Scientist: The surface this minibinder covers is a stretch of helices and loops on a bacterial YqcC-like domain-containing protein, with both hydrophobic and polar side chains.

The target sequence is: MSDAVKYLLIQLETELQQRQLWSSVPASDVAMASEMPFCCDTLRLEQWLQFIFLPKIQALLAAQRPLPTNVSILPMAEEAFKTYGQRMTPLLQIIHRLDQTFSGDV

The binder starts as: GDDDDDEDNPEKARRVADFVFREFPFMRFYIELQYAEEGPLSERAMQRKALRAGKLWLQFLLRKSPDDPLTQRLRRVLQ

A model of the two together, with the target as the first chain:
Amino acid sequence: MSDAVKYLLIQLETELQQRQLWSSVPASDVAMASEMPFCCDTLRLEQWLQFIFLPKIQALLAAQRPLPTNVSILPMAEEAFKTYGQRMTPLLQIIHRLDQTFSGDV
Amino acid sequence: GDDDDDEDNPEKARRVADFVFREFPFMRFYIELQYAEEGPLSERAMQRKALRAGKLWLQFLLRKSPDDPLTQRLRRVLQ
């Protein structure tokens, strides 16, 4: 379980970089402080994944703390990337596996 | 009335949380991730967070999909 999650996080980061969705510039403090769910008013989904999701999951893994359950990123990702066509299929597949792994799906 | 007096109505918070987590499953994930470093939230704390997240999400949905039946159902539940 923990190793499977670590592997999926590496795949997610690599695919975001391959699609040129990984930013080399940090998000502003104001954007990161948004009170809206998923910072939906200040961050694109790929920025939320890079700047909030990945660091938080990595920190929980390093501290051996419980991971979130009932994860459902895929519907948001399908909406966010709907205009990119088939080239986003690998990214969506990685996200689908993340959702399944965190939710305890077999 | 219906301001941020969530502590005054635990039954409403429970009903709103049940609706929000059923109709917007990603919201439980958001709350769990937001507070993951603090450890598991109590049921009551989770319900309070769901109520606040639901209010914020309604603001978003009213701008993006005001006529969607789900938006209006969330509005009614929060009333």
């Amino acid at each position: 379980m923990s190793d499977a999650v670590k592997y999926l996080l590496i795949q997610l980061e690599t695919e975001l970089q391959q699609r040129q969705l990984w930013s080399s510039v940090p998000a502003s403090d104001v954007a990161m402080a948004s009170e809206m769910p998923f910072c939906c008013d200040t961050l694109r989904l790929e920025q939320w994944l890079q700047f909030i999701f990945l660091p938080k999951i990595q920190a929980l893994l390093a501290a051996q703390r419980p991971l979130p359950t009932n994860v459902s990123i895929l519907p948001m990702a399908e909406e966010a990337f709907k205009t990119y066509g088939q080239r986003m299929t690998p990214l969506l597949q990685i996200i689908h596996r993340l959702d399944q792994t965190f939710s305890g799906d077999v | 009335g219906d301001d941020d007096d969530d502590e005054d109505n635990p039954e409403k918070a429970r009903r709103v949380a049940d609706f929000v987590f059923r109709e917007f499953p990603f919201m439980r994930f958001y709350i769990e991730l937001q507070y993951a470093e603090e450890g598991p939230l109590s049921e009551r704390a989770m319900q309070r967070k769901a109520l606040r997240a639901g209010k914020l999400w309604l603001q978003f949905l009213l701008r993006k999909s005001p006529d969607d039946p789900l938006t209006q159902r969330l509005r009614r539940v929060l009333q």

How do they meet?

Colleague: Binder helix 3 lies against target residues W48, F53, K56 and I57 and the loop from R65 to V71. Helix 4 covers the target loop from E35 to C40, which helix 3 also reaches. All structures and binding effects here are computed predictions, not laboratory measurements. Each mutant is compared with the parent sequence, the best design so far.

Scientist: What does F29Y do in helix 3?

Colleague: Predicted binding is weaker, so the parent sequence stays. Binder F29 nestles among target F38, W48, F53, P68, V71 and I73. Tyrosine gains N70 but loses F38 and I73, which suggests that the added hydroxyl fits poorly in this hydrophobic pocket.

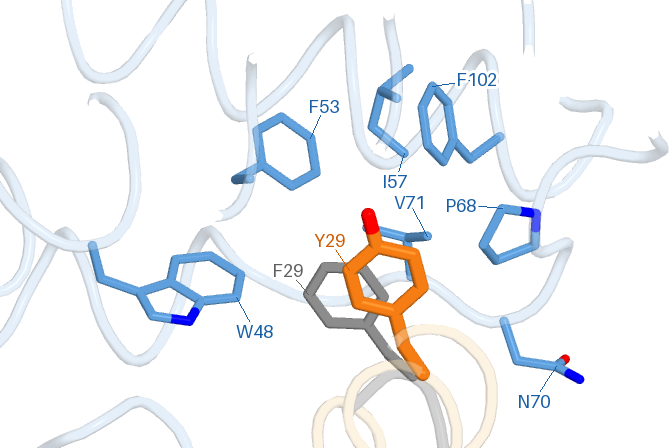
F29Y, with the old side chain gray, the new one orange, and target residues including W48, F53 and N70 blue. Dashes in these pictures mark polar contacts in a single prediction; a bond that most other predictions lack is treated as absent in the text.

Scientist: And F29G/E37D, both in that helix?

Colleague: The mutant ranks about level and is not kept. Glycine gives up the ring's packing but forms a backbone-to-backbone hydrogen bond with target N70. Binder D37 keeps the backbone bond to target R65 and adds a salt bridge to target K56, while binder L33 picks up target P68. These gains may offset the missing ring.

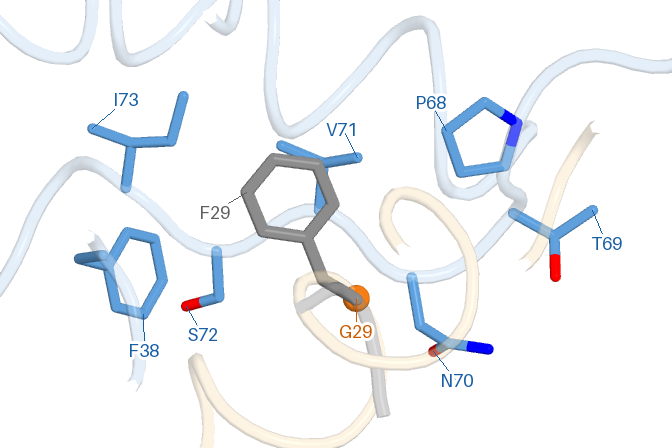
F29G with target F38 and the stretch from P68 to I73.

Scientist: What about E38A, further along helix 3?

Colleague: It is predicted to be harmless, but brings no gain and is left behind. Binder E38 only grazes target R65, and alanine makes no lasting contact, so this glutamate seems dispensable.

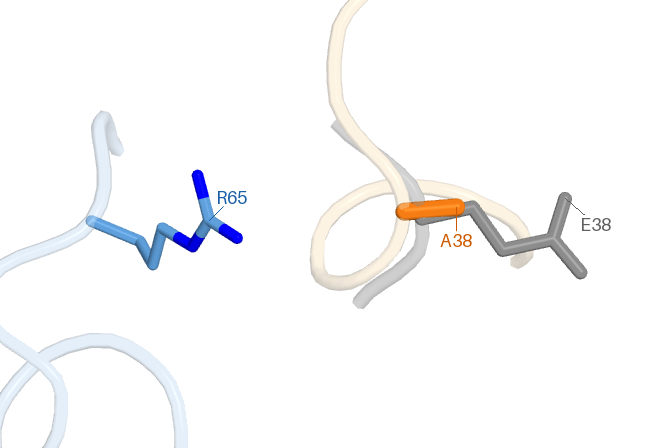
E38A beside target R65.

Scientist: How does P25T/E32D fare in the same helix?

Colleague: Predicted binding is essentially unchanged, and the parent sequence stands. Binder P25 merely brushes target N70 and S72, and threonine has no regular partner. Binder E32 rests on target P68 and hydrogen-bonds to T69, whereas the shorter aspartate bonds to target N70. One polar link to this loop apparently substitutes for another.

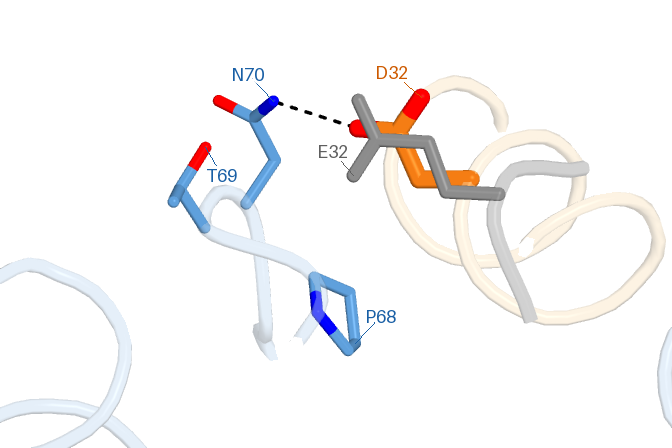
E32D with target P68, T69 and N70.

Scientist: What happens with Q34M, also in helix 3?

Colleague: It is expected to help, and it enters the parent sequence. Glutamine hardly reaches target K56, but methionine packs against it, and binder L33 gains target P68. Lysine has a hydrocarbon stem beneath its charged tip, which plausibly suits a flexible, nonpolar neighbor.

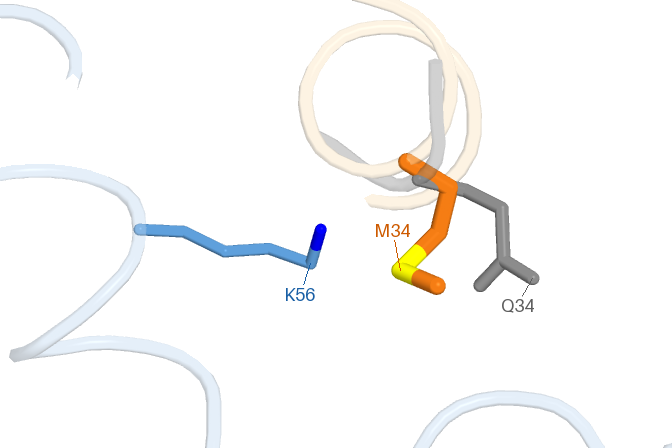
Q34M beside target K56.

Scientist: Over in helix 4, how does F60H rank?

Colleague: Higher, so it is carried forward. Both rings lie against target C40, and the contacts do not explain the difference. A smaller, more polar ring may simply suit this spot.

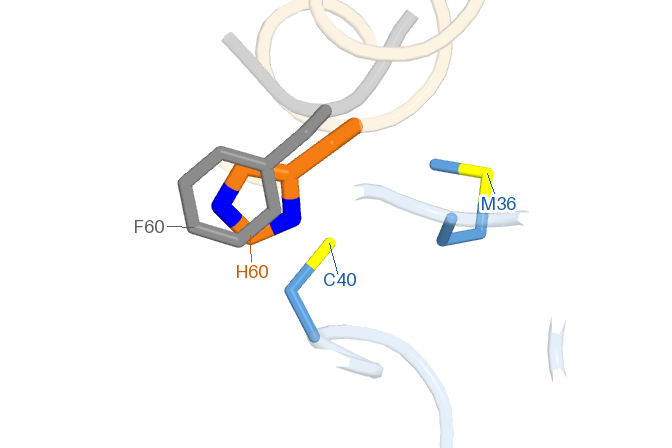
F60H with target M36 and C40.

Scientist: What about A36M/L56K, one edit in each of those helices?

Colleague: The pair is expected to hurt and is dropped. Binder A36 sits against target L60, while methionine reaches to P66, L67 and P68 instead. Binder L33 loses target P68, perhaps crowded out. At binder position 56, lysine keeps leucine's contacts with target M36 and P37 and adds a salt bridge to E35. Either edit could be responsible, and extra contacts evidently guarantee nothing.

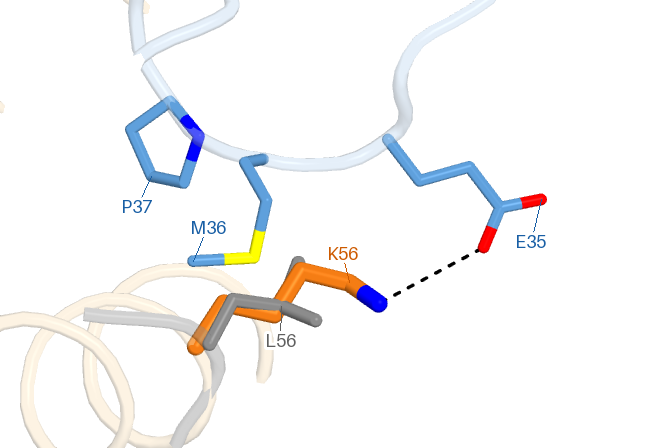
L56K with target E35, M36 and P37.

Scientist: And F26Y/L51Y, again split between helices 3 and 4?

Colleague: Predicted binding is stronger, and both edits are kept. Binder Y26 retains target F38 and M76 and adds S72 and P75, while binder M27 gains target F38. A ring with a polar tip seems suited to that mixed surface. Binder position 51 has no persistent target contact before or after, but neither edit is tested alone, so the credit stays with the pair.

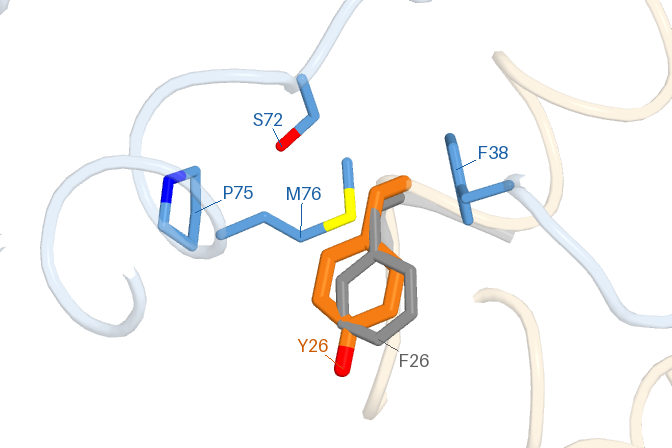
F26Y among target F38, S72, P75 and M76.

Scientist: What does F29G do when paired with A45S in helix 4?

Colleague: F29G/A45S is superior by the score and becomes the parent sequence. Glycine again trades hydrophobic packing for a backbone hydrogen bond with target N70, and now binder Y30 reaches target W48. Removing the side chain may let the helix settle closer. Binder position 45 engages the target in neither form. Both the partner edit and the parent sequence differ from the earlier glycine mutant, so the source of the gain is uncertain.

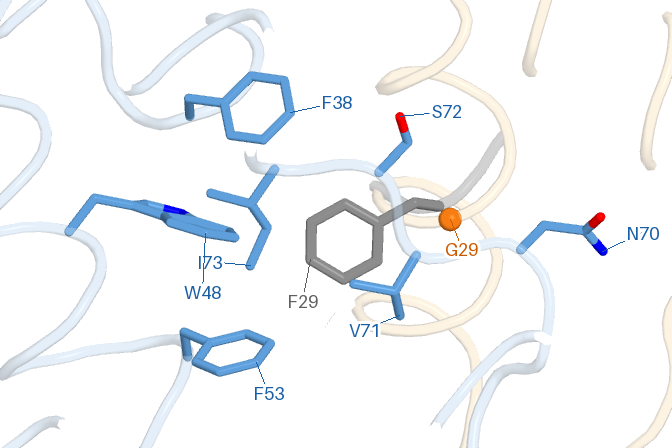
F29G with target residues including F38, W48, F53 and N70.

Scientist: How about R28I/L33F in helix 3?

Colleague: It ranks far lower and is discarded. Binder position 28 touches target N70 either way. Binder L33 fits among target W48, F53, K56, I57 and P68, and phenylalanine keeps these and adds I52. However, binder M27 loses target F38, and binder M34 swaps its packing against target K56 for a backbone hydrogen bond. The bulkier ring may push its neighbors out of place, though R28I could also contribute.

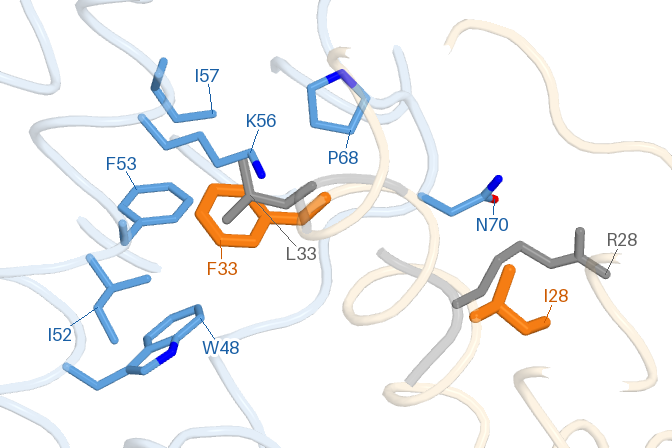
R28I/L33F with target residues including W48, I52, F53, K56 and N70.

Scientist: What comes of L56Y/K64D in helix 4?

Colleague: The pair is predicted to be harmful, so the parent sequence holds. Binder Y56 keeps target M36 and hydrogen-bonds to E35, but gives up P37. Binder K64 forms a salt bridge with target E79, which aspartate loses, and the like charges may repel. Binder Y26 gains target S72, while binder M27 loses target F38. The cost cannot be assigned to one edit.

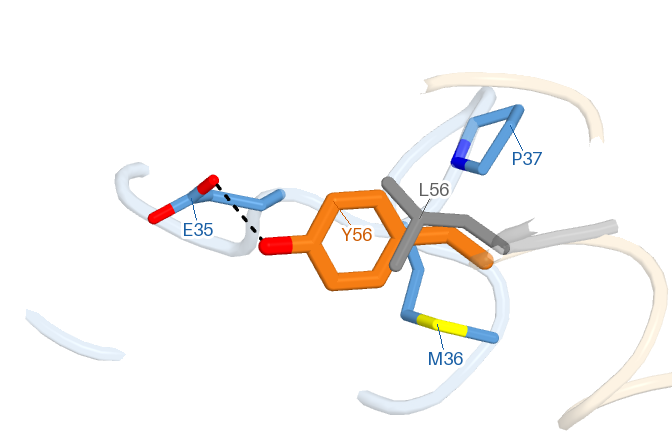
L56Y beside target E35, M36 and P37.

Scientist: Back in helix 3, what about E32I/A36V?

Colleague: This mutant is inferior by the score and is set aside. In the parent sequence, binder E32 hydrogen-bonds to target T69 and N70. Isoleucine's side chain cannot, and it keeps only target P68. Valine touches target L60 just as alanine does. Binder W57 gains target M76, but binder E37 loses its bond to target R65. The missing polar links are a plausible cause.

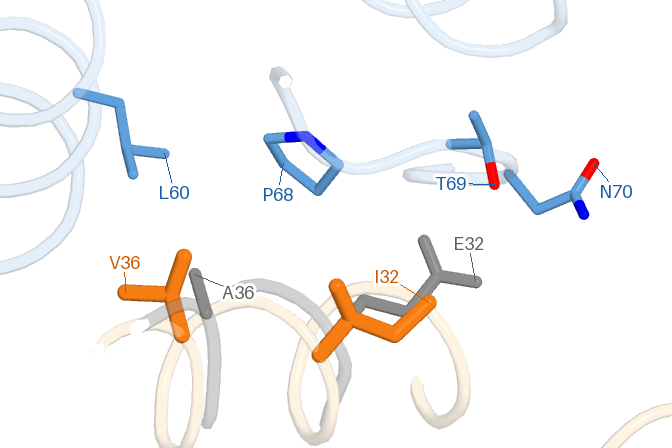
E32I/A36V with target L60, P68, T69 and N70.

Scientist: And A53Q/Q59M in helix 4?

Colleague: It ranks about the same, and neither edit is adopted. Binder position 53 only skims target P37 with either residue, and position 59 loses a faint contact with target M36. Both appear peripheral.

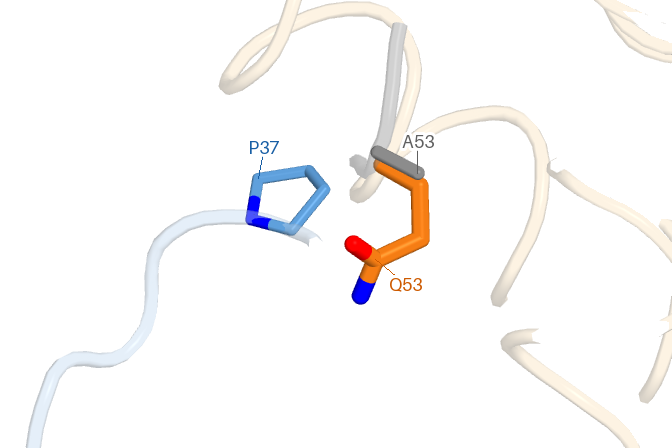
A53Q beside target P37.

Scientist: What is the outcome for L33A/E37A in helix 3?

Colleague: Predicted binding is much weaker, so the mutant is rejected. Binder A33 loses target W48, F53 and I57 and scarcely reaches K56 and P68. Binder A37 preserves the backbone bond to target R65, and binder Y26 gains target S72. An emptied hydrophobic pocket is the likeliest explanation, although L33A is not isolated.

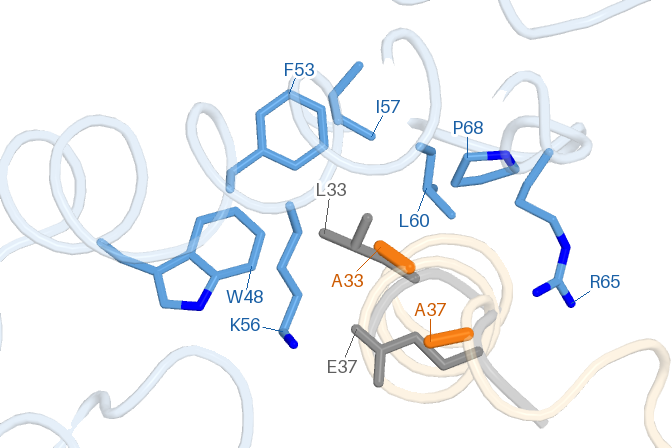
L33A/E37A with target residues including W48, F53, K56, R65 and P68.

Scientist: How does R52Q do in helix 4?

Colleague: It is predicted to be harmless, and the parent sequence keeps arginine. The salt bridge from binder R52 to target E35 disappears with nothing in its place. Such bridges often contribute little when water competes for the charges, as may happen here.

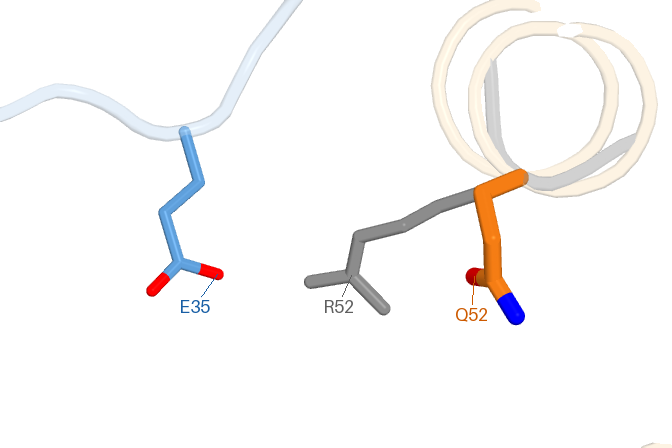
R52Q beside target E35.

Scientist: And R28H in helix 3?

Colleague: The ranking hardly moves, so the edit is not taken up. Histidine leans on target N70 as arginine does, while binder E32 gains a hydrogen bond to target T69 and stops packing against N70. Arginine itself seems unnecessary here.

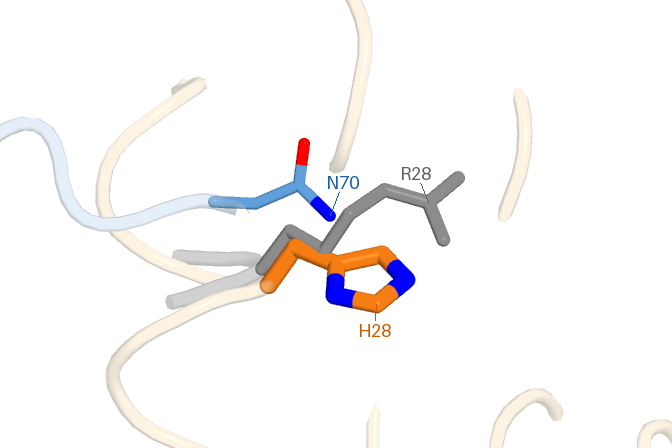
R28H beside target N70.

Scientist: What about M27S/E37K in the same helix?

Colleague: It ranks far lower and is dropped. In the parent sequence, binder M27 covers target P37 and F38, and binder E37 has its backbone bond to target R65. The mutant cannot be placed reliably on the target, so its contacts are unknown. Serine may remove needed hydrophobic bulk, or lysine may be repelled by target K56 and R65.

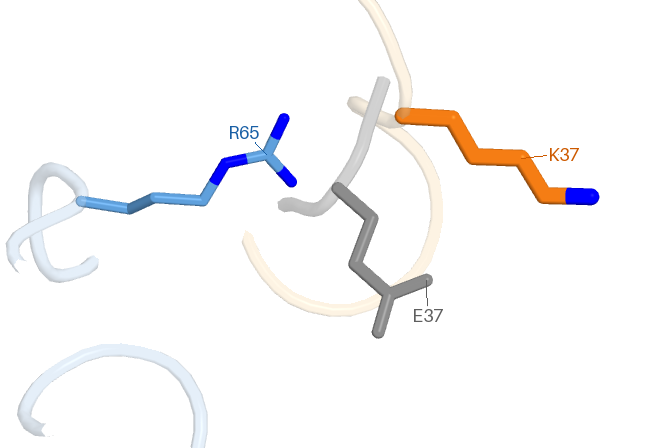
E37K near target R65, with the mutant laid onto the earlier design's pose.

Scientist: What does L56I do in helix 4?

Colleague: It is expected to hurt greatly, so leucine stays. Isoleucine keeps target M36 and P37 and adds E35. Binder H60 gains target M36, while binder M27 loses target F38. These shifts do not readily explain so large a drop. Isoleucine branches closer to the backbone and favors helices less, which may disturb the fit.

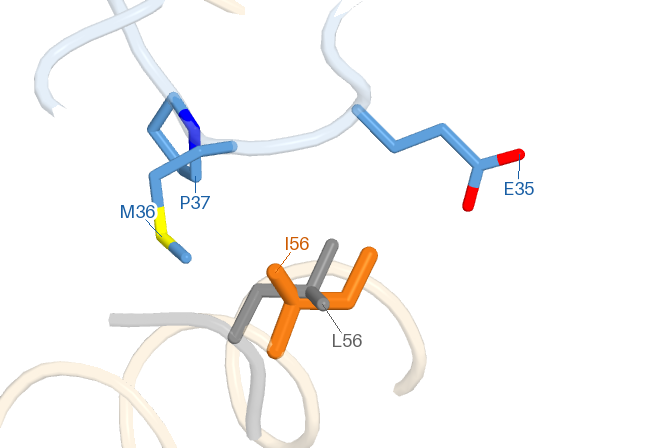
L56I with target E35, M36 and P37.

Scientist: Which design is best overall?

Colleague: The one carrying F26Y/F29G/Q34M/A45S/L51Y/F60H. It ranks far higher than the start, and its interface is predicted with confidence.

Its sequence is: GDDDDDEDNPEKARRVADFVFREFPYMRGYIELMYAEEGPLSERSMQRKAYRAGKLWLQHLLRKSPDDPLTQRLRRVLQ

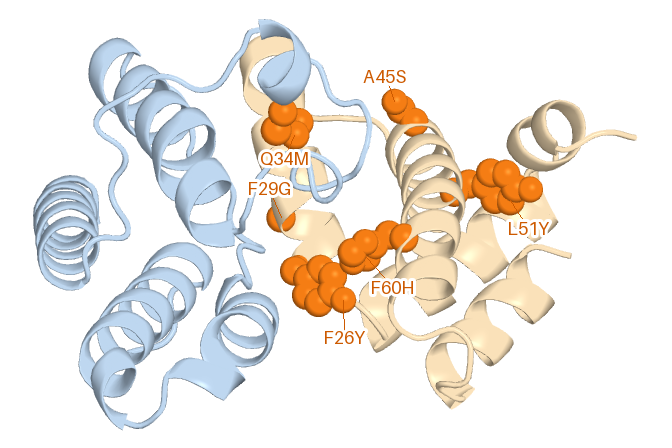
The final complex, with the target pale blue, the binder pale orange, and side chains that differ from the start as orange spheres.

Scientist: So what does this target want from a binder?

Colleague: The predictions favor a closely fitted hydrophobic face on helix 3. Binder L33 fills the pocket around target W48, F53 and I57, binder M27 and Y30 cover target P37 and F38, and binder M34 lies along target I52 and K56. Binder Y26 and G29, each adopted within a pair, offer a ring to target P75 and M76 and a bare backbone to target N70. They also favor a hydrogen-bonding acid at binder position 32 and a small residue at 36. On helix 4, they prefer leucine at 56 against target M36 and P37, and histidine at 60 against target C40, alongside the untested binder W57.

The binder edits to avoid are F29Y and L56I. Paired edits also argue against enlarging or shrinking L33, making position 32 hydrophobic, enlarging 36, placing lysine or tyrosine at 56, reversing the charge at 37 or 64, or shortening M27. Binder positions 25, 38, 52, 53 and 59 tolerate the changes tried, and overall, fit appears to matter more to predicted binding than added salt bridges.